# Tuning a minibinder against a STAS domain protein

The starting design is a helical minibinder of 86 residues that lays its first two helices against a STAS domain-containing protein from Planctomycetota.

Target sequence: MLAIAPGWELEVDRGPGWLLAKLKSGDVNASDTPPLADELWSMLERHFVYRVVLDLDEIELLHSYLLGQLVLLDKRVREHGGMMRLCGLSSFNQRVLRLHGLDVRFPTYGDLEEAVMGFSRKPR

Starting design: DELLQRYIQIDLRHLGKLFRRYRDAKASDDDDDEDAEDIKDFILAAFKATFDLVAELLASSGSSSELRALARRARRYFREFLEAAR

Predicted structure:
Amino acid sequence: MLAIAPGWELEVDRGPGWLLAKLKSGDVNASDTPPLADELWSMLERHFVYRVVLDLDEIELLHSYLLGQLVLLDKRVREHGGMMRLCGLSSFNQRVLRLHGLDVRFPTYGDLEEAVMGFSRKPR
Amino acid sequence: DELLQRYIQIDLRHLGKLFRRYRDAKASDDDDDEDAEDIKDFILAAFKATFDLVAELLASSGSSSELRALARRARRYFREFLEAAR
């Protein structure tokens, strides 16, 4: 568990060829501007891994600051030949991602296991 | 509907912060930077998404003075962003 800002924590684990991160926010006084991109980038560099899965299942509102951080991190990761995948998005946050035109840019999956495997179940 | 309205209110505050940061960076004649251009495009997309969410809320919940005021604030920030982004 890594505290990255007031009210924000990253739970980080290592999979085969991936950094696996869950973003946690549990404080009403949480910072409006967590430095997510810089903190995750530092972890990726430290582990020499440029493939990351970010689990957002505890994030109620994926607001524009957080999305901007994801855009910045994605750019840095791609510049090093890596990739970023998202999982755990609520239907509301999935719609937010789509409305920002980011649903094609960021591969999204139902949960961490699906994101690591690169497999998404299609809704019928 | 309370979740959507709460999201829009929070999102506009964050967009305002992003907009001011972009404006200040552009005015400072810095040697940046790809981050500024990425933020510009993202801020534009974020305002458009906010407008779409407001429109949806008005369609599903009906119009209220609070929702109309929120929509007016979003439009004002967007216009200010477009002027600053020239």

On binder helix 1, L3 and Y7 cover the target's L61 and F92, while D11 hydrogen-bonds to its S64. On helix 2, F42 lies among the target's L67, G68, H100 and L102, and A49 and L53 meet its L99.

All structures and outcomes here are computed, not measured, and real binding may differ. Each variant mutates the baseline, the best binder design so far.

## 1. L3F

Problem: What does an aromatic ring do at the start of helix 1, in L3F?

Solution: Computed binding goes up, and L3F joins the baseline. Phenylalanine touches the target's E60, L61 and F92, as leucine does, but its broader face probably covers this patch more fully.

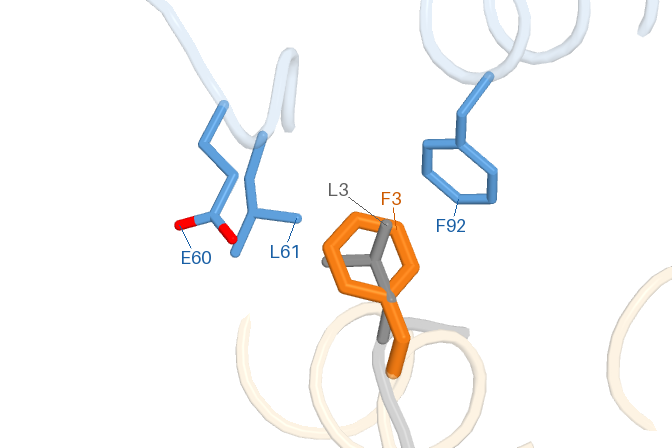
L3F, with the old side chain gray, the new one orange, and target residues E60, L61 and F92 blue. Dashes in these pictures mark polar contacts in a single prediction; some don't hold up in repeat predictions, and the text doesn't count them.

## 2. D11E, A45L, E56W

Problem: How do three larger side chains, D11E, A45L and E56W, fare?

Solution: The variant scores far below the baseline and cannot be placed reliably. The original residues meet the target's S64, H100 and R95, respectively, and disturbing any of these could be responsible.

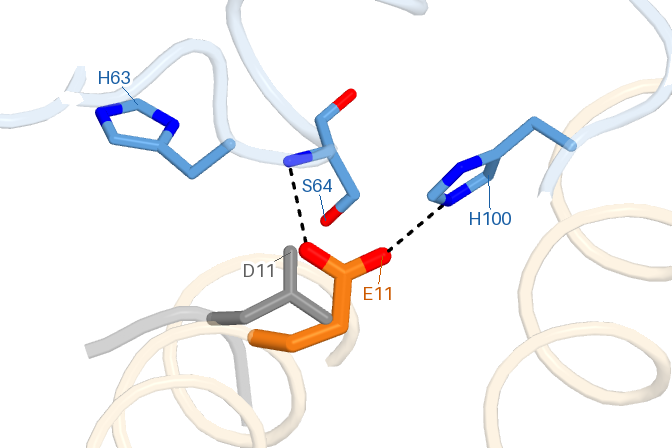
D11E with target residues H63, S64 and H100.

## 3. D11S

Problem: What happens with D11S alone, on helix 1?

Solution: Computed binding goes down sharply. Serine still hydrogen-bonds to target S64, but in a different pattern, and binder Y7, H14 and K17 lose polar contacts. Aspartate's reach and charge may hold the helix in register.

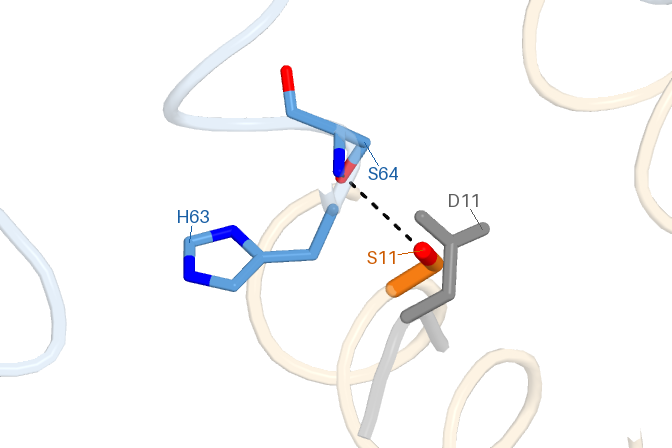
D11S beside target H63 and S64.

## 4. Y7R, A45G

Problem: What follows from pairing Y7R with A45G?

Solution: This is a far poorer predicted binder, with no dependable pose. It gives up the ring lying against target L61, H63, F92 and V96, and the methyl group touching target H100. Glycine may also loosen helix 2.

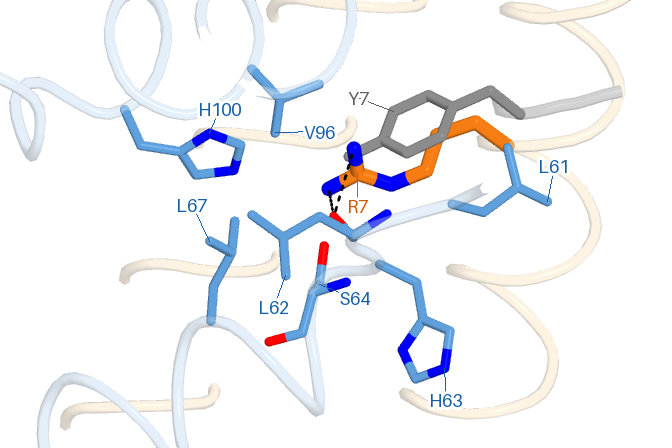
Y7R among target L61, L62, H63 and V96.

## 5. R13N, F42A

Problem: How does the design respond to R13N with F42A?

Solution: The predicted effect is strongly negative, and the binder's placement becomes uncertain. Asparagine cannot keep arginine's salt bridge to target D32, and alanine probably leaves a gap by target L67, G68 and V71.

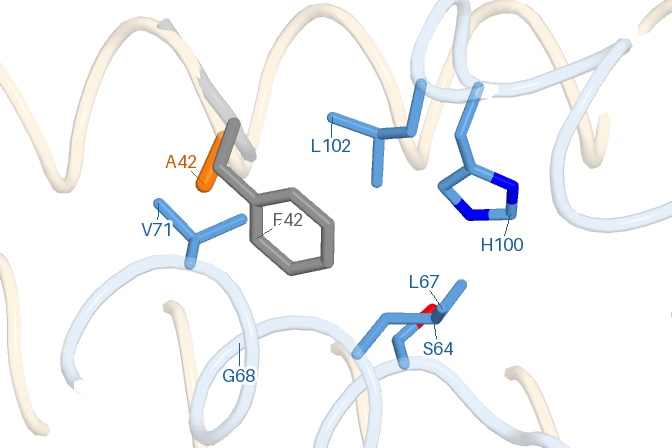
F42A laid onto the baseline pose, with target L67, G68, V71 and H100.

## 6. I10V

Problem: Does trimming a methyl group from helix 1, in I10V, matter?

Solution: Computed binding is about level, so I10 stays. Valine sits more snugly against target L61 and H63, while binder H14 loses its hydrogen bond to target D32, perhaps an even trade.

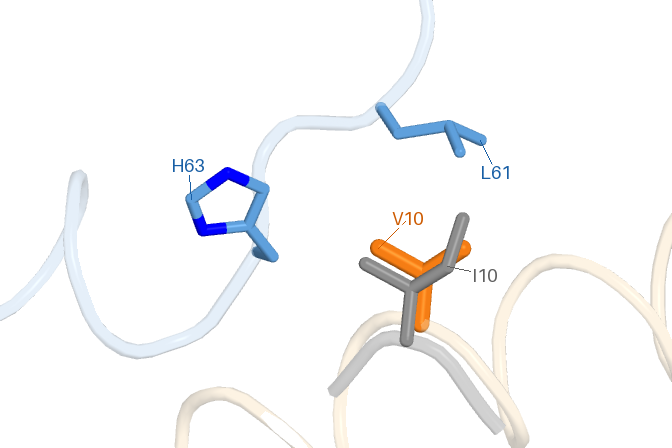
I10V beside target L61 and H63.

## 7. F3Y, L15M, D52E

Problem: What do the conservative mutations F3Y, L15M and D52E add up to?

Solution: They are expected to hurt badly. Y3 adds a hydrogen bond to the backbone of target E60, M15 only grazes target S64, and position 52 remains marginal. Binder F42 loses target L102, but these shifts hardly explain so large a drop.

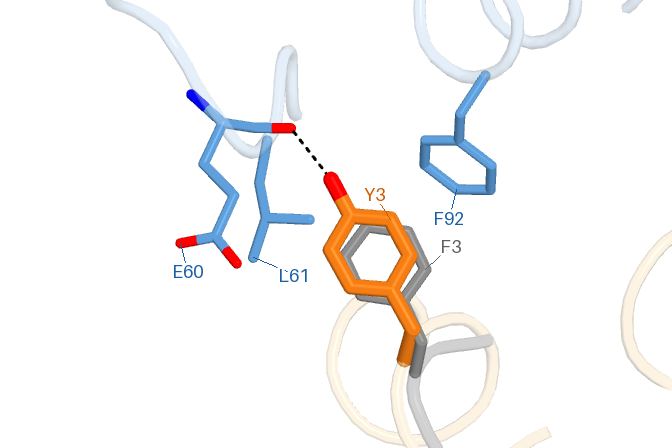
F3Y with target E60, L61 and F92.

## 8. L15V, R21S, E56M

Problem: Where do L15V, R21S and E56M leave the design?

Solution: It scores far below the baseline. V15 draws back from target S64, S21 loses faint contacts with target Q69 and L72, and M56 forfeits the salt bridge to target R95. These losses may accumulate.

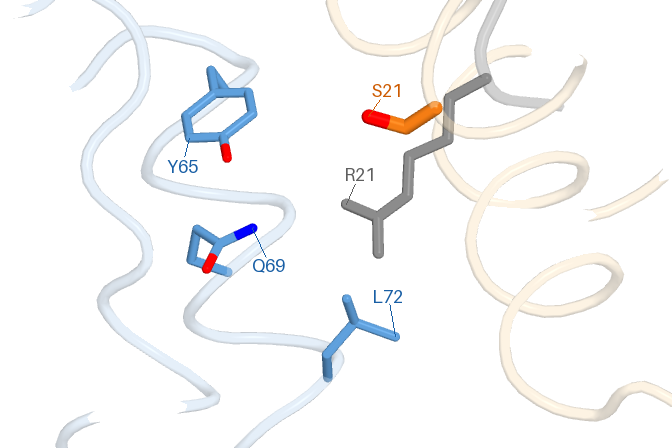
R21S near target Y65, Q69 and L72.

## 9. A46L

Problem: What comes of enlarging an alanine on helix 2, in A46L?

Solution: Computed binding falls steeply, and no trustworthy pose emerges. Alanine only brushes target S64 and H100, yet there is probably too little room here for leucine.

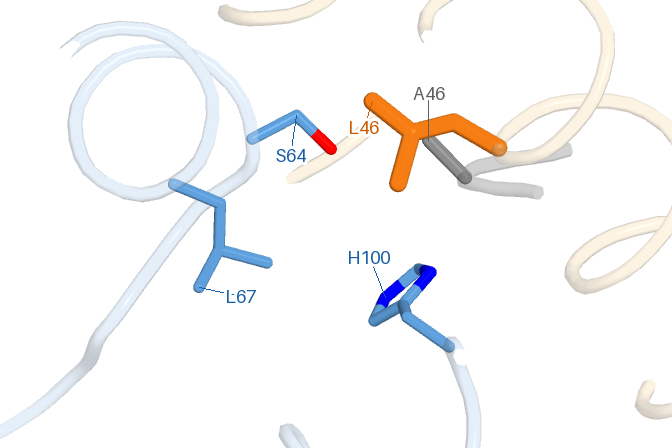
A46L with target S64, L67 and H100.

## 10. L15E

Problem: How is a new charge on helix 1, L15E, received?

Solution: The variant is a poorer predicted binder. Leucine rests against target S64, whereas glutamate scarcely reaches it. Methionine and valine also weaken that contact, suggesting that leucine's shape matters.

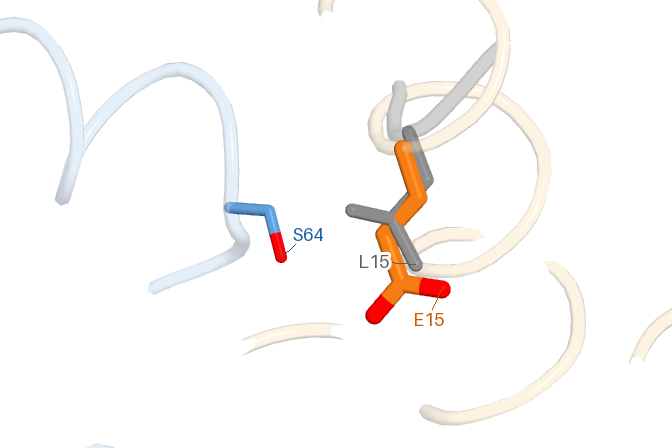
L15E beside target S64.

## 11. H14A, A45V

Problem: What if H14A shrinks one side chain while A45V enlarges another?

Solution: The result is a better predicted binder and becomes the baseline. A14 gives up histidine's hydrogen bonds to target D32 and H63 but still touches H63 and Y65. V45 keeps the contact with target H100, possibly filling that space better. Either mutation could supply the gain.

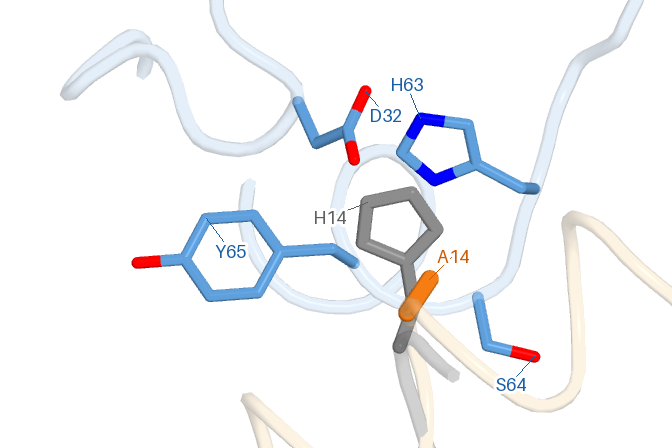
H14A with target D32, H63, S64 and Y65.

## 12. Y7L, A46N

Problem: What is the effect of Y7L together with A46N?

Solution: Computed binding goes far down, and the binder shifts. L7 lacks tyrosine's close packing and its hydrogen bond to the backbone of target L62, while N46 meets target G68. Binder F3 and L4 lose contacts too, as though the start of helix 1 has slipped.

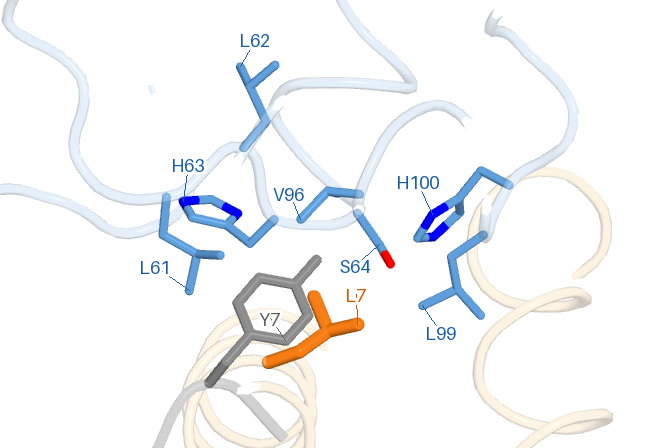
Y7L among target L61, L62, H63 and V96.

## 13. F3Y, A14D, K17L

Problem: How does helix 1 take F3Y, A14D and K17L?

Solution: The predicted effect is strongly negative. Y3 gains a hydrogen bond to target E60, D14 bonds to target H63 and Y65, and L17 touches target T33 as lysine does. The new bonds may not repay the cost of stripping water from polar groups.

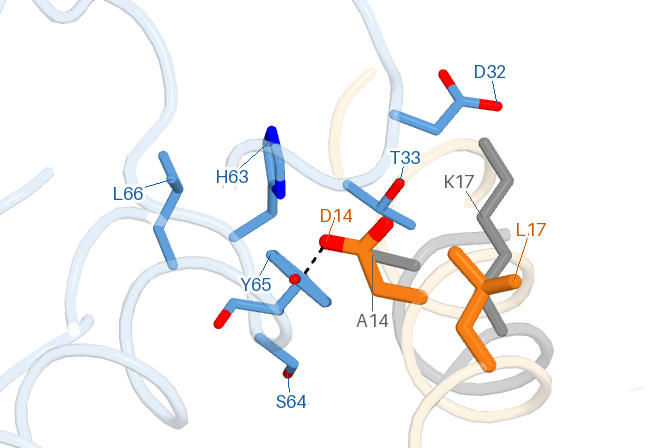
A14D and K17L with target D32, T33, H63 and Y65.

## 14. I39R

Problem: What does I39R, a charge on helix 2, change?

Solution: The variant scores about even with the baseline and is not kept. Arginine abandons isoleucine's contacts with target G68 and L72, but new contacts from binder D11, R13 and R21 may compensate.

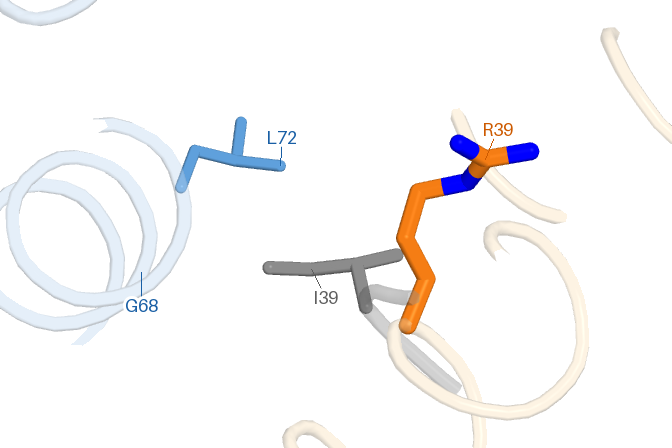
I39R near target G68 and L72.

## 15. A14L, F42L, L53V

Problem: How do the nonpolar swaps A14L, F42L and L53V turn out?

Solution: They are expected to hurt greatly, leaving no credible pose. Leucine may not reproduce the flat ring's fit against target G68 and its neighbours, though the changes facing target H63 and L99 could also contribute.

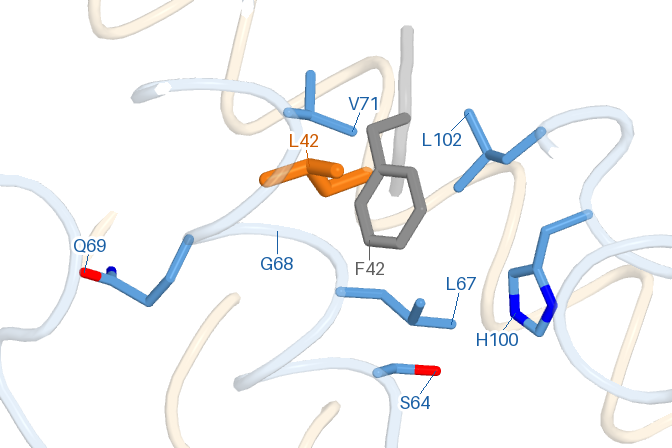
F42L laid onto the baseline pose, with target L67, G68, V71 and H100.

## 16. A14L, F42N, A49L

Problem: And if A14L comes with F42N and A49L?

Solution: Computed binding goes down, and the binder repositions. N42 leaves the ring's site for target Y65, L14 reaches target D32, and L49 meets target L67. Binder F3 parts from target E60 and L61, and the new arrangement apparently fits less well.

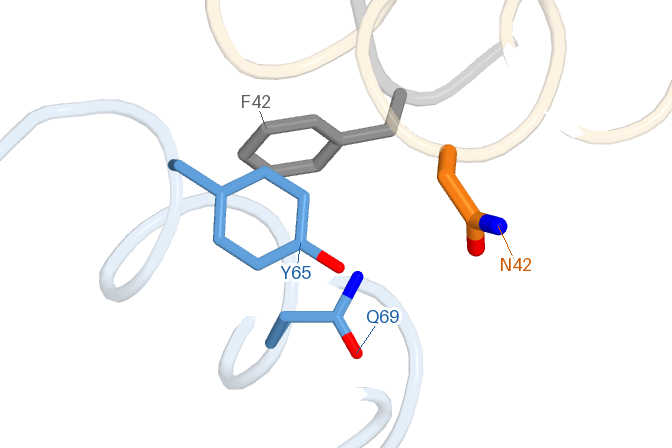
F42N with target Y65 and Q69, the old binder laid onto the new pose.

## 17. D38N, F42A, L53A

Problem: What do D38N, F42A and L53A do along helix 2?

Solution: This variant scores far below the baseline, with its docking unresolved. It removes the charge paired with target K75, the ring against target G68 and much of the side chain meeting target L99.

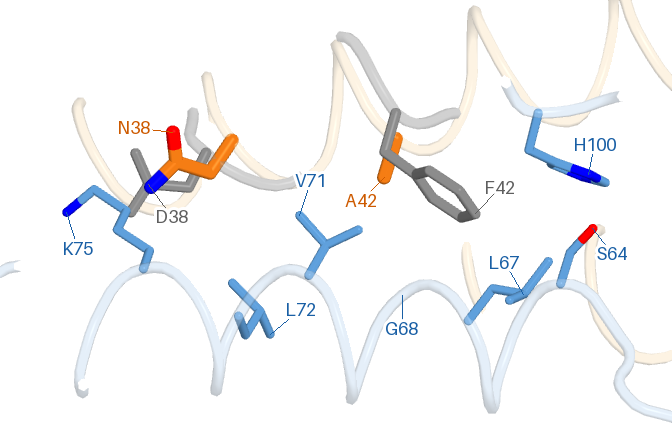
F42A and D38N laid onto the baseline pose, with target L67, G68, K75 and H100.

## 18. F42H, L53F

Problem: What about rings at both positions, with F42H and L53F?

Solution: The pair makes a far poorer predicted binder. H42 hydrogen-bonds to the target backbone at S64 and G68 but loses the target's V71, H100 and L102. F53 retains target L99, so suspicion falls mainly on the smaller, polar ring.

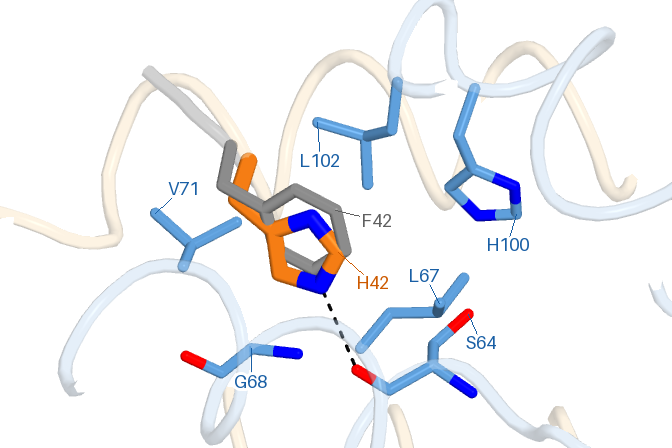
F42H among target S64, L67, G68 and V71.

## 19. L44F, D52I, R68E

Problem: What do L44F, D52I and R68E do, at binder positions lacking stable target contacts?

Solution: They are expected to help, and all enter the baseline. I52 on helix 2 now meets target L99, a plausible nonpolar match. F44, and E68 on helix 3, still make no lasting contact but could act through the binder's fold.

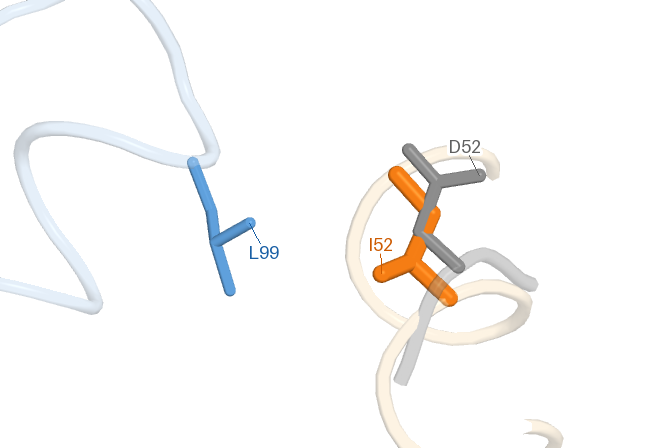
D52I beside target L99.

## What this target wants

The best design carries L3F, H14A, L44F, A45V, D52I and R68E. It is a far better predicted binder than the start, with a confidently modelled interface.

Final design: DEFLQRYIQIDLRALGKLFRRYRDAKASDDDDDEDAEDIKDFIFVAFKATFILVAELLASSGSSSELEALARRARRYFREFLEAAR

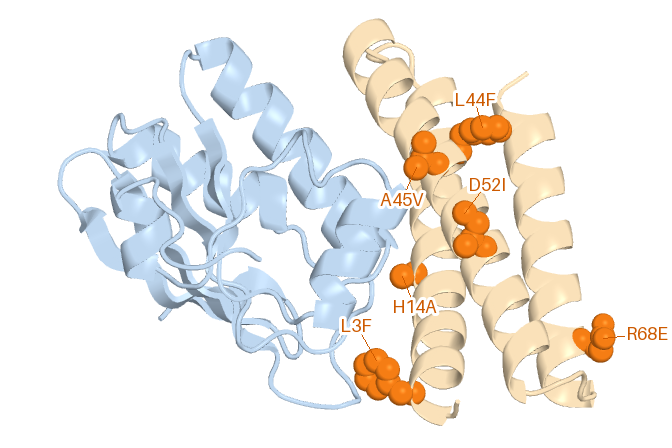
The final complex, with the target pale blue, the binder pale orange and side chains that differ from the start as orange spheres.

On helix 1, the predictions favor aromatic F3 and Y7 over target L61 and F92, with aspartate at 11 and leucine at 15 against target S64. On helix 2, they favor phenylalanine at 42 across target L67, G68 and V71, a small alanine at 46, and nonpolar residues at 45, 49, 52 and 53 around target L99 and H100. The best design also keeps salt bridges to target D32, E60, K75 and R95. The case for Y7 and F42 is consistent, but rests on combined mutations.

The predictions argue against bulk at 46, serine at 11, glutamate at 15 and replacing the rings at 7 or 42, while positions 10 and 39 tolerate the changes tried. Extra hydrogen bonds are no guarantee of better computed binding: on this surface, shape appears to count for more.